# Shaping a minibinder against a DUF1858 domain-containing protein

A lone phenylalanine, the only aromatic residue of the site, stood among methionines, lysines and arginines on the target, a bacterial DUF1858 domain-containing protein. The binder was a helical miniprotein of 94 residues.

Target sequence: MRHLDLNTPVAGLCSVYPELVNILRDLGFTEITRPGMLSTAGRFMTIPKGARLKGIDLALIRATLRKHGFEITEDVNE

Starting binder: SRRRVRQLKRIIRRVGRIVRRLRRIARRRVRRIRAAAGNFSPAETRRRIEAARDAFMFAKTMHEYALSNLIDAQPELNEEDKEELLKAIRRELP

The predicted pose of the binder on its target:
């Protein structure tokens, strides 16, 4: 069971599960693949915050991550 | 508080002006790279142009994320206020 705490910055999540980079890009986080973006901006941004900023439905993101075999922590702050 | 929302909108507009200036700088740098293209292979010229554009997009994205985090750090803002400010970010930093 692959566990995701969505309070973790995107860089931390992607360092543990590199496949998340392509999944998040396809969900609308297109900047994540730009050189240097993950190691800098990704250290400050979380998936829920990025979703709100970009107007992406967090419920869709959660469903997609679960479809790829991830267990999502229910403690995510809004 | 509506006063805090107005304050944050002013900050967002100011950051938007900074990002617009950075975009102009990046465009000027790309023109300079193209003017020097005879010194490099076409592939190397493309890589230099991409690097200049990536530097701008990096700075723009960092400003967007900083503004988003500032909004989230405001305990007195309700969700409607936060959504209004996030829309302002999208408008001012396109």
């Amino acid at each position: 069971m692959r566990h995701l705490d969505l309070n973790t910055p995107v860089a931390g999540l992607c360092s543990v599960y590199p496949e998340l980079v392509n999944i998040l890009r396809d969900l609308g986080f297109t900047e994540i693949t730009r050189p240097g973006m993950l190691s800098t901006a990704g250290r400050f941004m979380t998936i829920p915050k990025g979703a709100r900023l970009k107007g992406i439905d967090l419920a869709l993101i959660r469903a997609t991550l679960r479809k790829h075999g991830f267990e999502i922590t229910e403690d995510v702050n809004e | 508080s509506r006063r805090r929302v107005r304050q944050l909108k002013r900050i967002i507009r100011r950051v938007g002006r900074i990002v617009r200036r950075l975009r102009r700088i990046a465009r000027r740098r790309v023109r300079r790279i193209r003017a020097a293209a005879g010194n490099f292979s076409p592939a190397e010229t493309r890589r230099r142009i991409e690097a200049a554009r990536d530097a701008f997009m990096f700075a723009k994205t960092m400003h967007e994320y900083a503004l988003s985090n500032l909004i989230d750090a405001q305990p007195e803002l309700n969700e409607e206020d936060k959504e209004e400010l996030l829309k302002a970010i999208r408008r001012e930093l396109p």

Every structure and every effect on binding was a computational call, based on a predicted interface rather than a measurement. Substitutions always refer to the binder, and each design was built on the running best.

Design 1. The substitutions p.Glu64Val/p.Leu86Asp removed a charge from helix 2 and added one to helix 3. The starting binder could not be placed reliably on the target, so neither old residue had assignable contacts. When the pair was modeled, the complex was destabilized. The placement stayed uncertain, leaving no contacts to explain the result, and the start remained the running best.

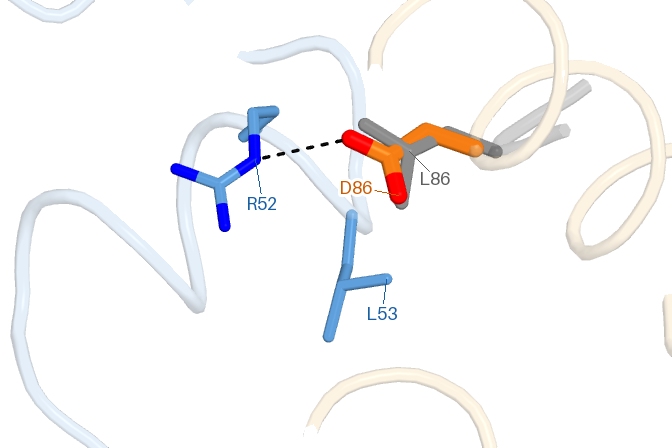
Binder p.Leu86Asp near target Arg52 and Leu53, with the old side chain gray, the new one orange and target residues blue. Only one of the repeated predictions is pictured each time, with dashes for its possible hydrogen bonds; the text counts only contacts that most of the models share.

Design 2. In helix 2, p.Tyr65Leu replaced an aromatic residue whose partners were likewise undefined. The predicted verdict was an improved binder. A credible complex appeared, with Leu65 against target Ala41, Phe44 and Met45. This nonpolar patch probably accommodated leucine more easily than the larger, hydroxyl-tipped tyrosine. The substitution was carried forward.

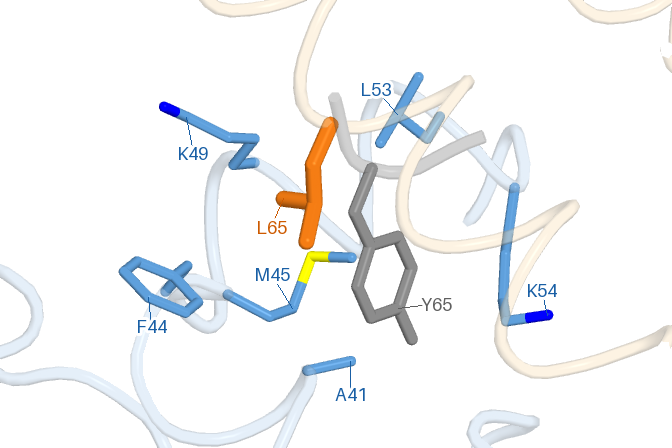
Binder p.Tyr65Leu with target residues including Ala41, Phe44 and Met45.

Design 3. Before p.Asp54Trp/p.Arg90Tyr, binder Asp54 formed a salt bridge with target Arg34, while Arg90 hydrogen-bonded to the backbone of target Arg52 and lay along Leu53, Lys54 and Gly55. The computed consequence for complex formation was little difference. Trp54 met target Gly36 and Met37, and Tyr90 kept only target Leu53 and Lys54. Elsewhere, binder Met57 reached target Met37, and binder Lys60 and Glu64 formed salt bridges with target Glu31 and Lys54, respectively. Gains may have offset losses, and neither substitution was kept.

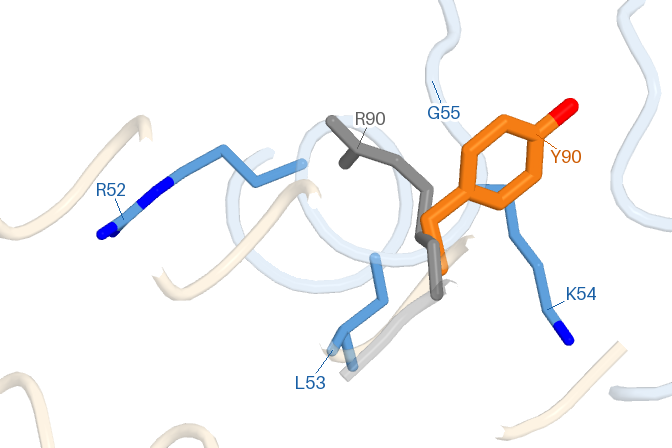
Binder p.Arg90Tyr beside target Arg52, Leu53, Lys54 and Gly55.

Design 4. The substitution p.Asp72Ala removed a helix 2 carboxylate that paired with target Arg52. Its predicted effect on binding, judged against the running best, was a reduction. The binder no longer held a dependable position. Because nothing else was substituted, this pointed directly to Asp72, whose salt bridge probably helped anchor the helix. Aspartate stayed.

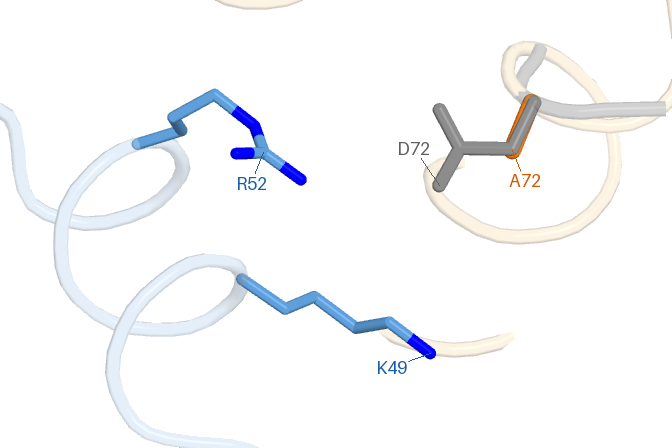
Binder p.Asp72Ala near target Lys49 and Arg52.

Design 5. With p.Phe58Trp/p.Asp72Asn/p.Leu86Glu, three interface residues changed: Phe58 had touched target Thr40, Asp72 had paired with target Arg52, and Leu86 had rested on target Arg52 and Leu53. Frankly, the modeled mutant looked like a large step backward. No trustworthy arrangement emerged. Losing the charge at position 72 echoed design 4, but the bulkier ring or the added acid could also have contributed. All three were dropped.

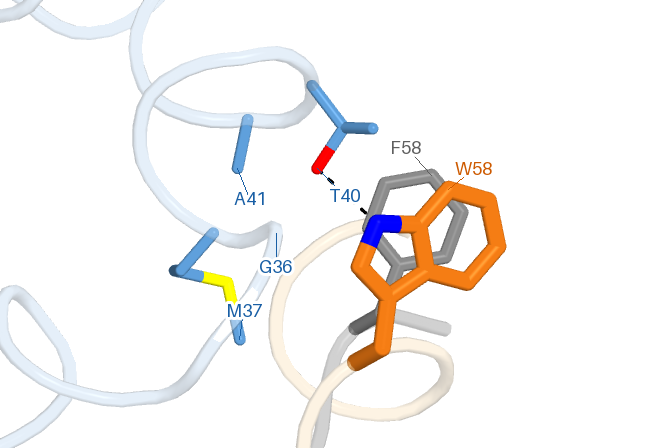
Binder p.Phe58Trp with target Gly36, Met37, Thr40 and Ala41.

Design 6. The pair p.Phe58Ile/p.Glu64Gln replaced the ring against target Thr40 and an acid that grazed target Leu53. The prediction was that, if both were made, binding would be greatly improved. Ile58 contacted target Gly36, Met37 and Thr40, and Gln64 settled on target Leu53. Binder Asp54 also gained packing against target Arg34, while Arg90 left target Gly55. A compact branched side chain may have fitted better, and a neutral amide may have suited a nonpolar neighbor, but their shares could not be separated. Both were kept.

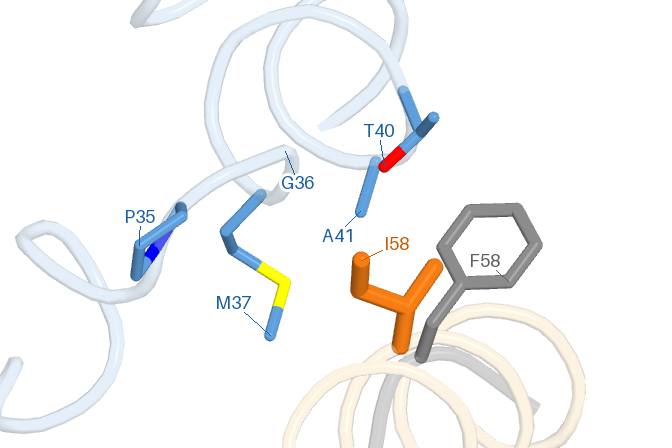
Binder p.Phe58Ile with target residues including Gly36, Met37 and Thr40.

Design 7. In p.Gln64Ser/p.Leu86Met, the outgoing residues touched target Leu53 and Arg52, respectively. When these substitutions were modeled, the complex was essentially unaffected. Ser64 and Met86 kept the same partners, and binder Arg90 regained target Gly55, suggesting some latitude at both positions. The running best did not change.

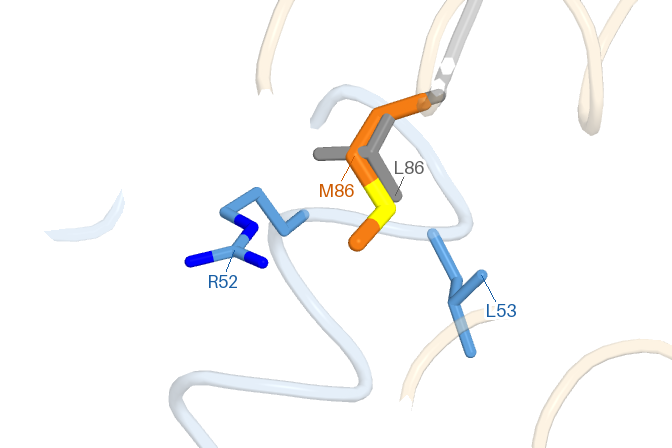
Binder p.Leu86Met beside target Arg52 and Leu53.

Design 8. The substitutions p.Asp54Ala/p.Met57Ala shortened two helix 2 side chains. Asp54 had packed and formed a salt bridge with target Arg34, and Met57 had lain against target Glu31 and Arg34. The computed verdict was a better binder. Ala54 contacted target Arg34 and Pro35, whereas Ala57 only brushed the target. Binder Glu50, Leu65 and Arg90 picked up target Pro35, Ala41 and Gly55, respectively, although Ile58 lost target Thr40 and Asp72 lost a salt bridge to target Lys49. Smaller side chains perhaps let the helix settle against the target loop. Both alanines were carried forward.

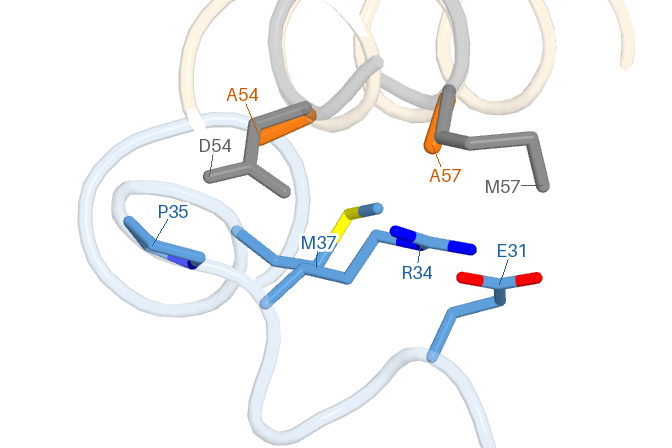
Binder p.Asp54Ala/p.Met57Ala facing target Glu31, Arg34, Pro35 and Met37.

Design 9. Next came p.Ser68Thr/p.Leu86Gly/p.Arg90Tyr. Ser68 had touched target Lys49 and Leu53, Leu86 had leaned on target Arg52, and Arg90 had bonded to that arginine's backbone while covering target Leu53 through Gly55. The predicted consequence for complex formation was a loss. Thr68 kept only target Lys49, Tyr90 only target Lys54, and Gly86 no lasting contact; binder Leu65 also left target Lys49. Thinner packing and glycine's tendency to loosen helices were plausible causes. None was retained.

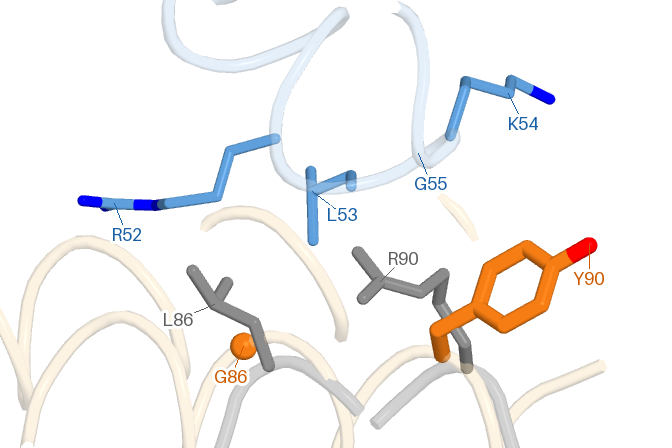
Binder p.Leu86Gly/p.Arg90Tyr along target Arg52, Leu53, Lys54 and Gly55.

Design 10. The pair p.Ala57Val/p.Ile89Trp enlarged an alanine that skimmed target Glu31, Arg34 and Met37 and an isoleucine seated on target Leu53. Against the running best, the expected effect on binding was a large reduction. Val57 pressed on all three neighbors, but Trp89 scarcely reached target Leu53, and binder Ala54, Leu65 and Arg90 lost target Arg34, Lys49 and Lys54, respectively. Added bulk at either position may have shifted the binder, so that a local gain cost contacts elsewhere. Both were discarded.

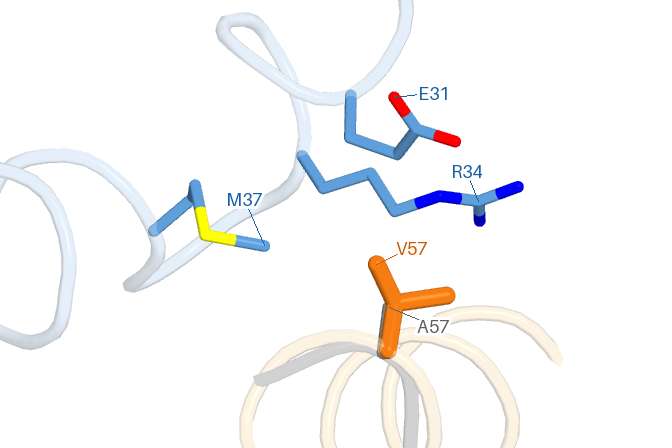
Binder p.Ala57Val among target Glu31, Arg34 and Met37.

Design 11. Alone, p.Ala54Ser added a hydroxyl to the residue touching target Arg34 and Pro35. In the prediction, the mutant honestly looked like a wash. Ser54 lost target Arg34 but stayed on Pro35 and hydrogen-bonded to its backbone. Binder Arg90 traded packing on target Lys54 for a bond to the backbone of target Leu53. New hydrogen bonds often just replace bonds to water, which may have happened here. Alanine remained.

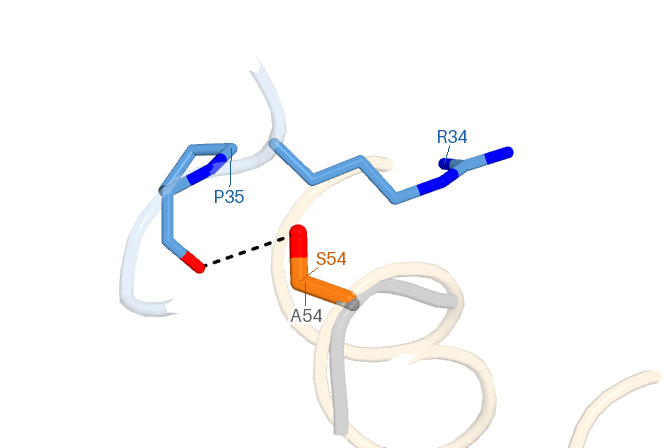
Binder p.Ala54Ser next to target Arg34 and Pro35.

Design 12. In p.Glu50Asp/p.Ala54Ser/p.Ile58Glu, Glu50 had contacted target Pro35, Ala54 target Arg34 and Pro35, and Ile58 target Gly36 and Met37. Had these substitutions been made, the model suggested, binding would probably have been compromised. Asp50 hardly reached target Pro35, Ser54 bonded to its backbone, Glu58 shifted to target Thr40, and binder Leu65 lost target Ala41. Since serine alone had been neutral, suspicion fell on the charge at position 58 or the shorter reach at 50. The set was dropped.

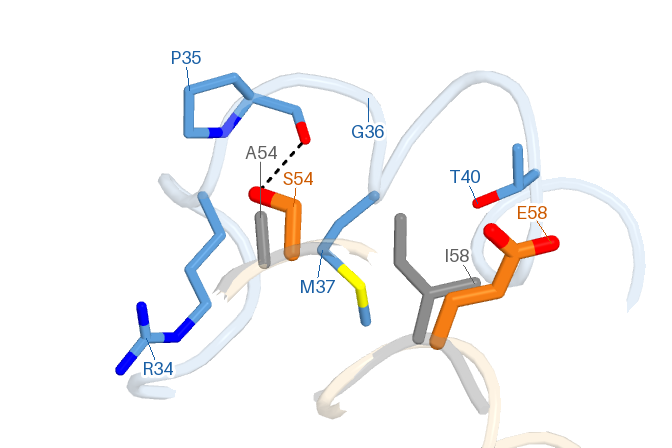
Binder p.Ala54Ser/p.Ile58Glu with target Arg34, Pro35, Gly36, Met37 and Thr40.

Design 13. The substitutions p.Ile58Val/p.Leu86Asp altered the isoleucine on target Gly36 and Met37 and the leucine on target Arg52. When they were modeled, the complex was about as stable as before. Val58 touched target Met37 and Thr40, and Asp86 added a salt bridge to its contact with target Arg52. Target Lys49 gained a hydrogen bond from binder Ser68 and a salt bridge with binder Asp72. An acid at position 86, also present in designs 1 and 5, thus seemed tolerable in this setting. Neither substitution was adopted.

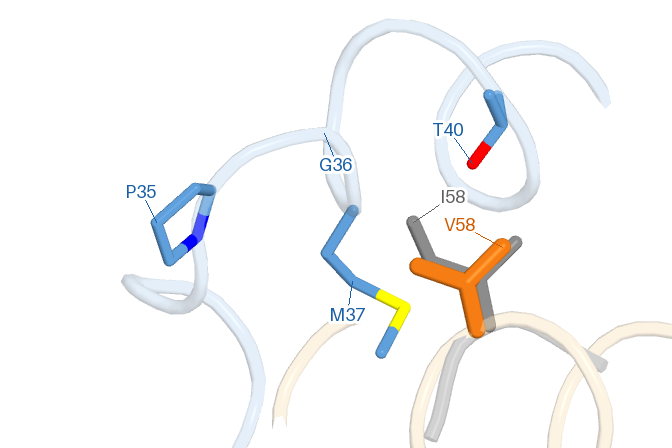
Binder p.Ile58Val near target Pro35, Gly36, Met37 and Thr40.

Design 14. Before p.Ser68Leu/p.Asn69Asp/p.Leu86Val, Ser68 touched target Lys49 and Leu53, Asn69 hydrogen-bonded to target Lys49, and Leu86 rested on target Arg52. The computed consequence for complex formation was a gain. Leu68 spanned target Lys49, Arg52 and Leu53, Asp69 formed a salt bridge with target Lys49, and Val86 held target Arg52. Binder Ala54, Leu65 and Ile89 gave up target Arg34, Ala41 and Leu53, respectively. Lysine and arginine have nonpolar stems beneath charged tips, and the leucine and aspartate plausibly served both parts, though neither was tested alone. All three were carried forward.

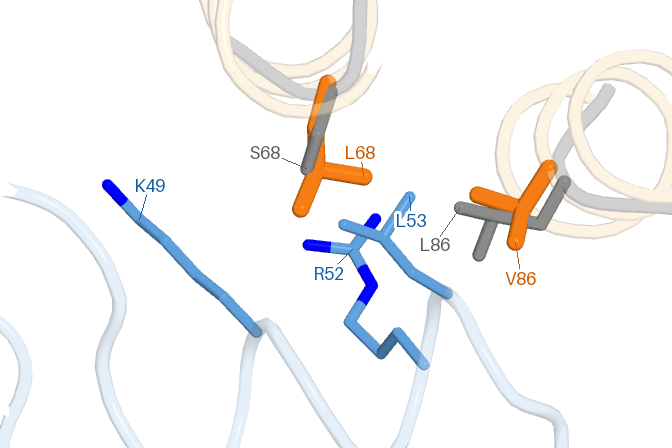
Binder p.Ser68Leu/p.Leu86Val with target Lys49, Arg52 and Leu53.

Design 15. The substitution p.Arg53Glu reversed the charge of a helix 2 residue in glancing contact with target Arg34. Judged against the running best, its predicted effect on binding was neutral. Glu53 stayed just as peripheral, although binder Ala57 now packed against target Arg34. The opposite charges probably met too loosely to matter, and arginine was retained.

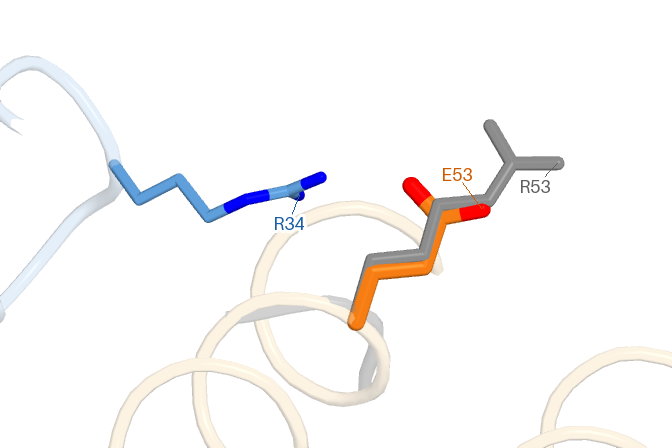
Binder p.Arg53Glu near target Arg34.

Design 16. In p.Ala54Arg/p.Val86Ile, the old residues sat on target Pro35 and Arg52, respectively. The modeled mutant looked like a step backward. Arg54 exchanged target Pro35 for Arg34 and Gly36, binder Ile58 slid from target Gly36 to Thr40, and Ile86 kept its partner. Because tryptophan had been tolerated at position 54 in design 3, repulsion from target Arg34 seemed a likelier cause than size alone, though Ile86 could not be excluded. Neither was kept.

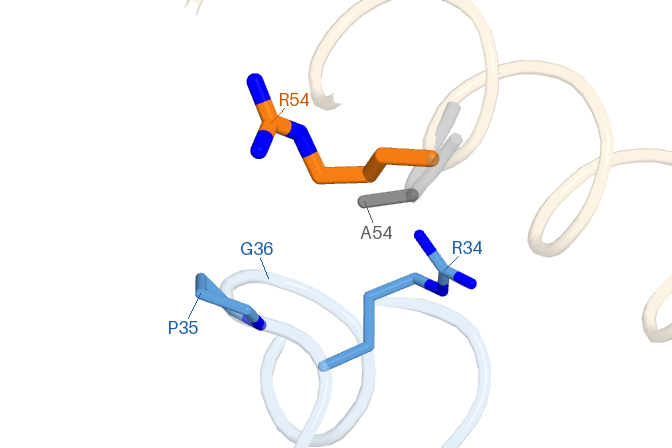
Binder p.Ala54Arg beside target Arg34, Pro35 and Gly36.

The overall best was design 14, which differed from the start by p.Asp54Ala/p.Met57Ala/p.Phe58Ile/p.Glu64Gln/p.Tyr65Leu/p.Ser68Leu/p.Asn69Asp/p.Leu86Val. Its interface was modeled with confidence, and its predicted binding was far better than that of the start.

Final binder: SRRRVRQLKRIIRRVGRIVRRLRRIARRRVRRIRAAAGNFSPAETRRRIEAARAAFAIAKTMHQLALLDLIDAQPELNEEDKEELVKAIRRELP

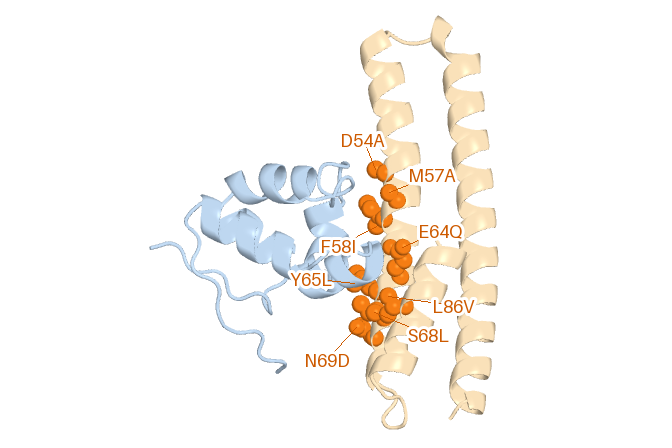
The whole final complex, with the target pale blue, the binder pale orange and side chains that differ from the start as orange spheres.

The predictions favored a binder that laid a nonpolar face of helix 2 across the site. Leu65, the only substitution to bring a predicted gain on its own, ended against target Phe44, Met45 and Lys49. Nearby, binder Thr61 and Met62 covered target Met37, Ala41 and Phe44. A compact branched residue at binder position 58 suited target Met37, while binder Gln64 and Leu68 met target Leu53. Alanines at binder positions 54 and 57 were favored together beside the target's Arg34 and Pro35 loop.

At the basic end of the site, the predictions favored acids, with binder Asp69 paired to target Lys49 and binder Asp72 to target Arg52. From helix 3, Arg90 bonded to the backbone of target Arg52, while position 86 accepted several side chains against that same residue. The clearest thing to avoid was removing the charge of Asp72. Less certainly, since they were tested only alongside other substitutions, the predictions disfavored tryptophan or glutamate at binder position 58, arginine at 54, glycine at 86, and added bulk at 57 and 89 together.